Substitutions in a minibinder against a halobacterial cupin

The target was a cupin from Halobacteria, and the sequence used may represent one domain of the protein.

Target sequence: MEHTDIDDVRQDPHPMGVNRDRRPVTDALGAEDVTVVRYELAPGEQFSGGLHTHHDQEEVFYVLAGTATFDIGPEPEPDHAEGHADGRPETETVAVGAGEAVRFPPGQFQCGRNESDGPVVGLAIAAPGSRHDWAALESFAPCGECDELTSHGVQEPDDGMTVYCNECGTELDVA

Starting design, a helical minibinder of 71 residues: MTFEEEIEELKRELREFLEEDRPSSDDIDALFEKARQQYRRMRDNGASDDAIDQIKELLLFLLSMRDRYNR

Predicted starting complex, target first:
Amino acid sequence: MEHTDIDDVRQDPHPMGVNRDRRPVTDALGAEDVTVVRYELAPGEQFSGGLHTHHDQEEVFYVLAGTATFDIGPEPEPDHAEGHADGRPETETVAVGAGEAVRFPPGQFQCGRNESDGPVVGLAIAAPGSRHDWAALESFAPCGECDELTSHGVQEPDDGMTVYCNECGTELDVA
Amino acid sequence: MTFEEEIEELKRELREFLEEDRPSSDDIDALFEKARQQYRRMRDNGASDDAIDQIKELLLFLLSMRDRYNR
Repeated sequence: MEHTDIDDVRQDPHPMGVNRDRRPVTDALGAEDVTVVRYELAPGEQFSGGLHTHHDQEEVFYVLAGTATFDIGPEPEPDHAEGHADGRPETETVAVGAGEAVRFPPGQFQCGRNESDGPVVGLAIAAPGSRHDWAALESFAPCGECDELTSHGVQEPDDGMTVYCNECGTELDVA
Repeated sequence: MTFEEEIEELKRELREFLEEDRPSSDDIDALFEKARQQYRRMRDNGASDDAIDQIKELLLFLLSMRDRYNR
């Protein structure tokens, strides 16, 4: 058995600074089958850099303090995806307060944020596995060929890494 | 220096860069290439899965910045 004070777990800030107090509890405990990350979000911060999903994991957010707002979607709609005039996907919102939890099944896009004027503290819990498979990640990002926000996937051929646009198929070599 | 410390140095360099009013596309390209070389070195030298995930996250962000500034 392993035990830690989460306040002693090293912070791993998001590279964009969308959050700063992000603590990978999984790594501190050596967990192998579950991912646990504690976040403390200052006003205006986000759990993630944008709308994304993990096709290999479900995610649960348990809010310990404050109220988080989650953008949810787009839901899979057969062949009738109309973009907004600015190319952004349609989303719904849900507020999740202290003592509440929300679950995102694999394939559901989401992005959680702190729209309040106080801190939000929460646990992100994902399973199965202690790490997501990067090939199962899909996220919305600008596509230079489409000139709009589109969903992108990741491929890891031959120890390399490629990002591809799901709308036009353009591939970008990362490594 | 550990791989984790090297990644933190790259992240610090990025933060200083973003504090400038107008980062150049050449500076973004240089940081992206530096991060790619770091990733390959870490893979070739058995870096932890956590360190590999951190550098991959950084690379994906830098790729999105490159596209914006190389137009």

The site on the target combined two regions. Near the N-terminus, a loop carrying P15 and M16 lay close to the charged residues R10, D12 and R22. Toward the C-terminus, W134, M161, V163, L172 and V174 offered a hydrophobic surface, with R131, E156 and D159 nearby. The binder faced this site with three helices.

All structures and binding outcomes described here were computed, and none was measured in an experiment. Each trial made one or two substitutions in the current lead, meaning the best design up to that point, and was compared with it.

1. D53G was predicted to bind worse. In helix 3 of the binder, D53 had formed a salt bridge with target R131 and had both hydrogen-bonded to and packed against target W134. Glycine has no side chain to do any of this, and it also tends to destabilize helices. The variant could not be placed reliably on the target, so the loss of these interactions was a likely explanation rather than an observed one. The starting design remained the current lead.

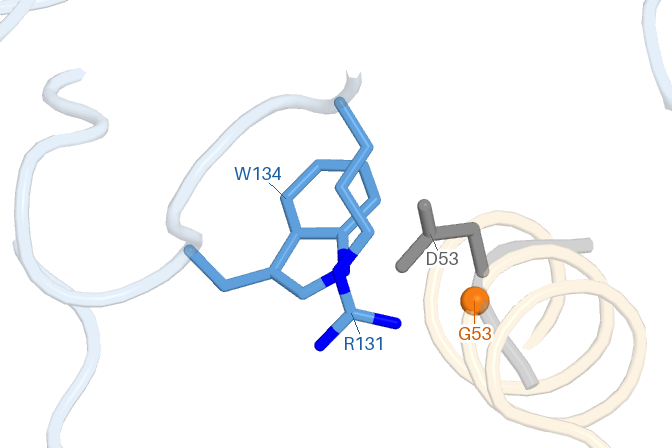
D53G beside target R131 and W134, with the old side chain in gray, the new one in orange and target residues in blue. In every panel, a dashed line is a polar contact in that particular model; the text counts only contacts that most of the models share.

2. With R40G/K56S, predicted affinity fell sharply. Binder R40, in helix 2, had only grazed target A175, whereas K56, in helix 3, had lain against target W134 and M161 and paired with E156. Lysine suits such a spot because its hydrocarbon stem can cover nonpolar groups while its tip reaches an acid. Serine is too short for that, but a glycine in helix 2 could also have done damage. No dependable bound structure emerged, neither substitution was tested alone, and both were discarded.

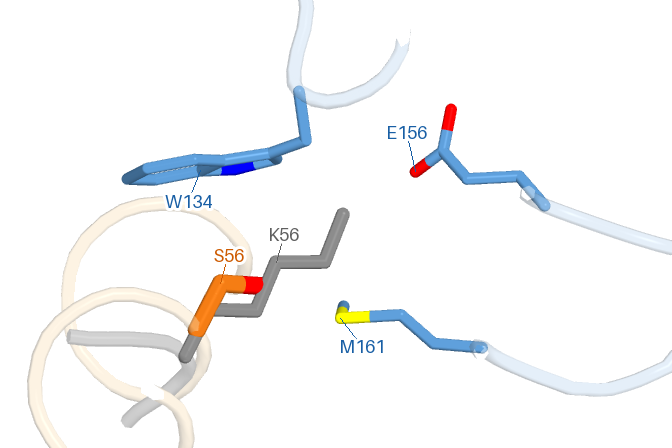
The K56S substitution with target W134, E156 and M161.

3. D67Q was expected to enhance affinity. Near the end of helix 3, the binder's aspartate had made only glancing contact with target P142, C143 and G144. Glutamine packed against target L172 instead. Its extra methylene probably helped it reach the leucine, and a neutral amide is easier to place beside a hydrophobic group than a carboxylate. D67Q was carried forward into the current lead.

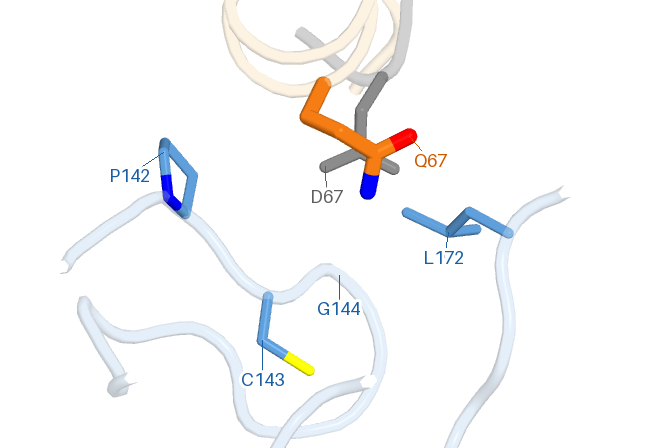
Position 67 before and after D67Q, with target P142, C143, G144 and L172.

4. E57K was predicted to be very harmful. Binder E57, in helix 3, had rested on target P15 and formed a salt bridge with target R22, although it also sat near the like charge of target D12. A lysine might have suited D12, but it would have faced R22 with a positive charge. The model found no convincing binding mode, which suggested that the pairing with R22 mattered more than relief from D12. Glutamate was retained.

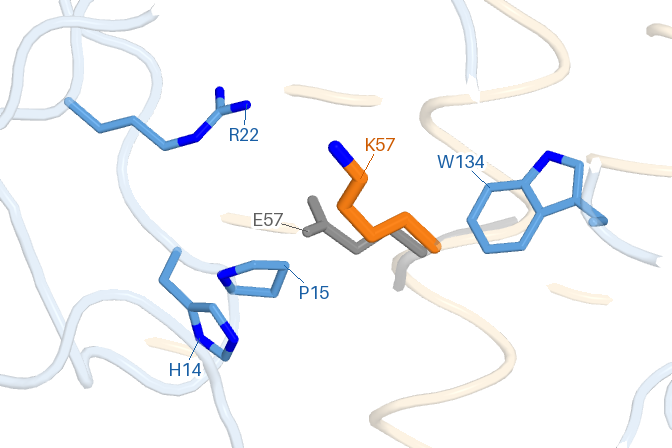
The E57K substitution among target H14, P15, R22 and W134.

5. L59F was expected to reduce affinity greatly. Leucine at this helix 3 position had packed against target V174, and phenylalanine did too, but binder R36 lost its own packing against that valine. The rigid, bulkier ring may have crowded a spot that several binder side chains shared. Keeping a contact hydrophobic evidently did not guarantee a fit, and L59 stayed.

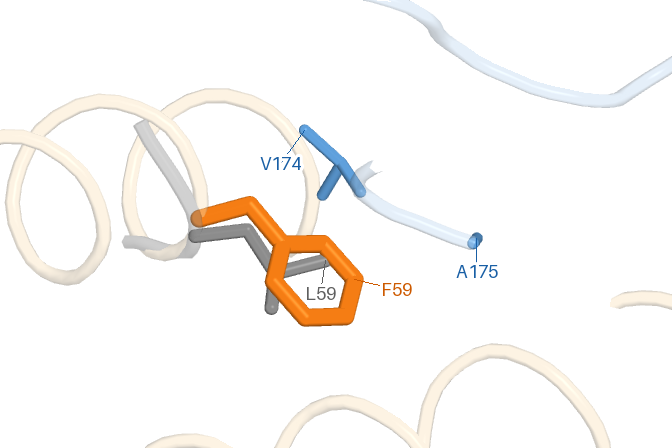
Close-up of L59F with target V174 and A175.

6. F61S was predicted to bind better. The binder's phenylalanine, in helix 3, had touched target H14, M16 and G49, while serine kept only the contact with M16. The lost contacts did not by themselves explain a gain. One possibility was that the ring had been too large to sit comfortably against the target loop, and that a small side chain let the helix settle. F61S joined D67Q in the current lead.

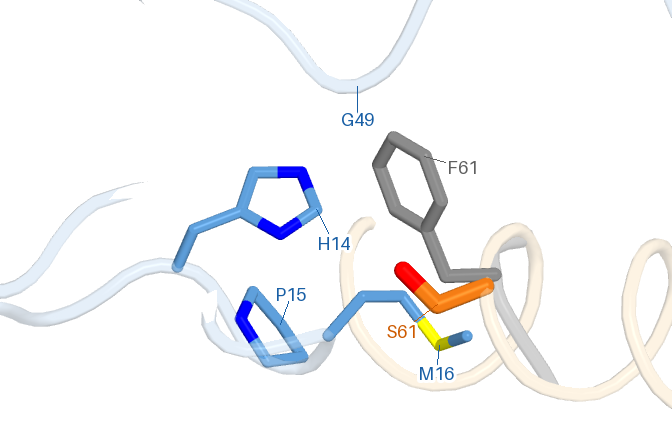
F61S shown with target H14, P15, M16 and G49.

7. R36Q left predicted affinity about the same. In helix 2, binder R36 had formed a salt bridge with target D173, donated a hydrogen bond to the backbone of target V174 and packed against that residue. Glutamine gave up the salt bridge but preserved both interactions with V174. The charge therefore seemed dispensable when the side chain could still reach the valine and bond to its backbone. With no clear gain, the current lead kept R36.

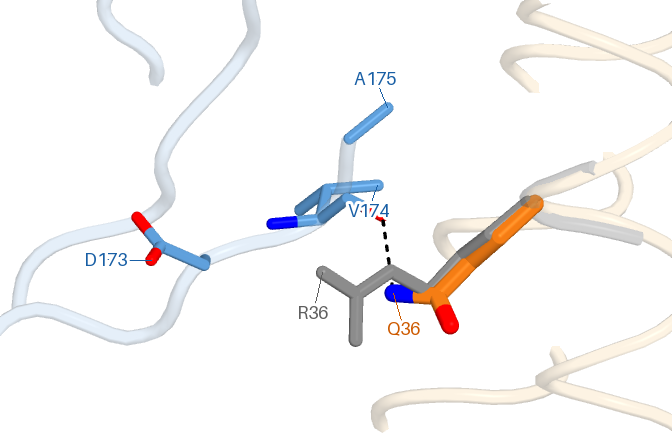
The R36Q substitution next to target D173, V174 and A175.

8. R36N/S61F was predicted to bind far worse. Asparagine at binder position 36 kept the hydrogen bond to the backbone of target V174, but it lost the D173 salt bridge and packed against target A175 in place of V174. Phenylalanine at position 61 regained its contacts with target H14 and G49 alongside M16. That reversal undid the gain of trial 6 and so accounted for some of the decline. The larger drop here suggested that the short asparagine added a cost of its own. Neither substitution was kept.

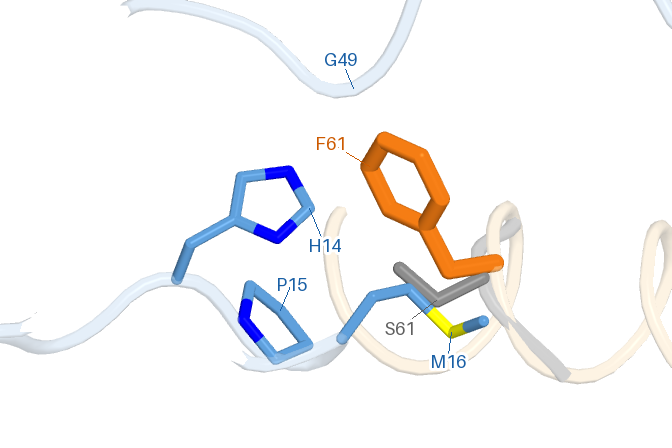
S61F and the surrounding target residues H14, P15, M16 and G49.

9. Predicted affinity rose with E8D/M65V. In helix 1, binder E8 had sat near the like charge of target D12, whereas the shorter aspartate formed a salt bridge with target R10. In helix 3, M65 had scarcely reached target M16, and the compact, branched valine packed against it. Binder D50 and Q54 also gained contacts with target D27 and D12, respectively. Better charge pairing and closer packing were both plausible causes, and the trial could not separate them. Both substitutions entered the current lead.

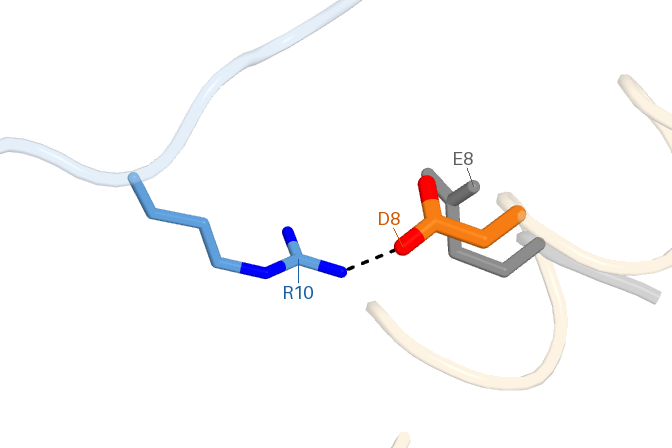
Close-up of E8D with target R10.

10. R68N was predicted to be harmless. At the far end of helix 3, the binder's arginine had lain against target P142, which the shorter asparagine only brushed. Loosening this contact made little difference, so it probably contributed little to the interface. The current lead was unchanged.

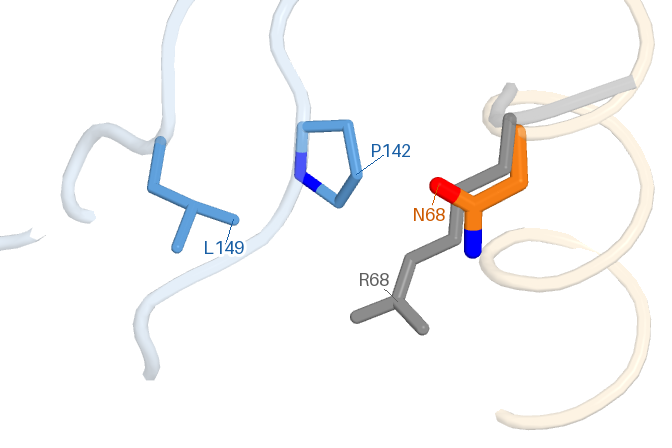
The R68N substitution near target P142 and L149.

11. L14A/R43Y was expected to reduce affinity substantially. In helix 1, binder L14 had packed against target P15, which alanine could hardly reach. In helix 2, R43 had engaged target D159 through packing, a backbone hydrogen bond and a salt bridge. Tyrosine still touched D159 and bonded to the backbone of target D158, but it offered no positive charge to this acidic loop. Binder E4 gained a salt bridge with target R10, while D50 and Q54 lost the contacts acquired in trial 9. Either substitution could have driven the decline, and both were dropped.

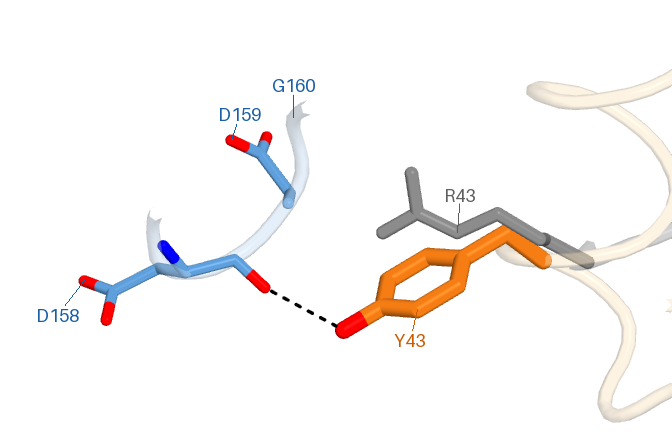
R43Y beside target D158, D159 and G160.

12. With L59E, predicted affinity fell. The binder's glutamate traded leucine's packing on target V174 for a hydrogen bond to the backbone of target M161. Nearby, binder R36 lost its hydrogen bond and packing with V174, and Y39 lost its contact with target A175. New contacts from binder R43 to the backbone of target D158, and from E57 to target W134, did not compensate. Together with L59F, this suggested that position 59 needed both the nonpolar character and the size of leucine, which was retained.

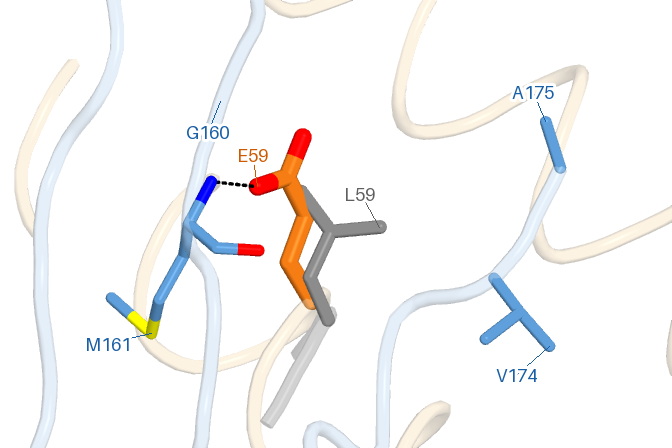
Position 59 before and after L59E, with target G160, M161, V174 and A175.

13. L58V was predicted to bind about as well as the current lead. Both leucine and valine at this helix 3 position packed against target P15. The proline ring apparently needed only a modest aliphatic partner here, so removing one carbon cost little. The substitution was not adopted.

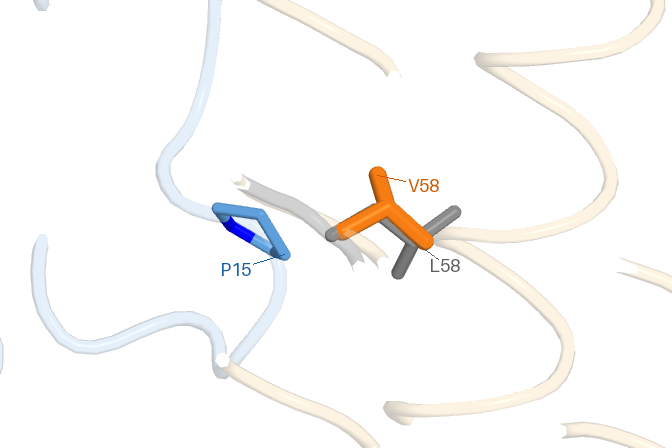
Close-up of L58V against target P15.

14. R36Q/E57D was predicted to be harmful. Binder Q36 kept the hydrogen bond to the backbone of target V174, although this time it did not pack against the valine. D57 still touched target P15 and was no longer close to target D12, but it lost the salt bridge with target R22. Elsewhere, binder K11 no longer lay near R22, and D50 lost contact with target D27. Because R36Q alone had been neutral in an earlier lead, E57D was the likelier cause, though it was not tested alone. Aspartate had the same charge as glutamate but seemingly too little reach. The pair was set aside.

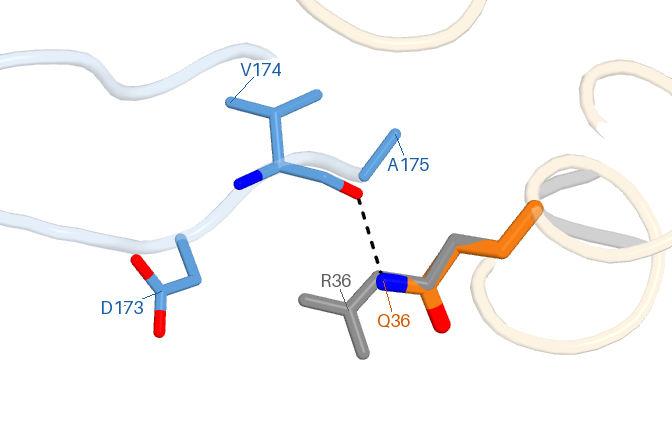
R36Q shown with target D173, V174 and A175.

15. F32L/Y39F was expected to leave affinity essentially unchanged. In helix 2, binder F32 had packed against target V174, whereas leucine made no consistent contact with the target. Phenylalanine at position 39 lay against target A175 just as tyrosine had. Neither the F32 ring nor the Y39 hydroxyl appeared essential, although opposing effects could have cancelled. The current lead stayed as it was.

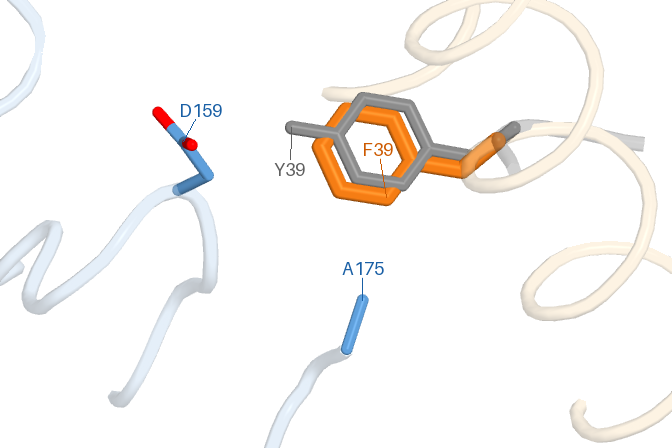
The Y39F substitution with target D159 and A175.

The best design overall was the lead from trial 9, carrying E8D/F61S/M65V/D67Q. It was predicted to bind far better than the starting design, and its interface was modelled with confidence.

Final design: MTFEEEIDELKRELREFLEEDRPSSDDIDALFEKARQQYRRMRDNGASDDAIDQIKELLLSLLSVRQRYNR

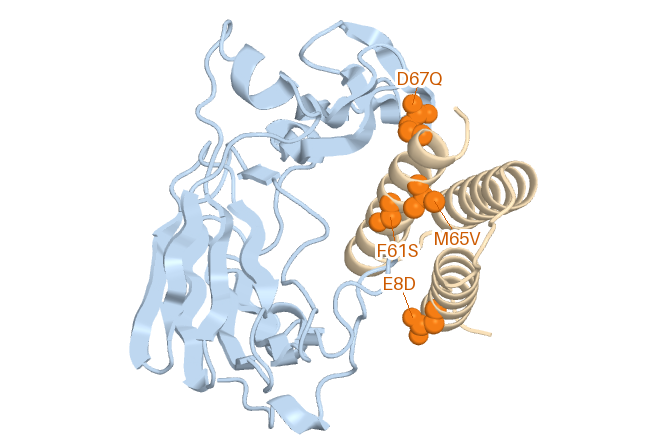
The whole final complex, with the target in pale blue, the binder in pale orange and side chains that differ from the start as orange spheres.

Against this target, the predictions favored a helix 3 that combined hydrophobic packing with well-placed charges. Binder D53 paired with target R131 and W134, E57 reached target R22, and L59 fitted against target V174, and every replacement tried at these positions came with lower predicted affinity. Binder L60 and L63 covered target W134, M161, V163 and L172 but were never varied. Binder K56 facing target E156, R43 facing D159 and L14 on P15 looked worth keeping, although that evidence came only from double substitutions.

The predictions also favored a small residue at binder position 61 beside target M16 and a neutral glutamine at 67 against target L172, as well as D8 and V65 taken together. Position 36 seemed to need a side chain long enough to reach target V174, with or without a charge, while positions 32, 39, 58 and 68 tolerated the changes tried. The choices to avoid, according to the predictions, were glycine at 53, a reversed charge or probably a shorter acid at 57, an aromatic ring or an acid at 59, and a bulky ring at 61.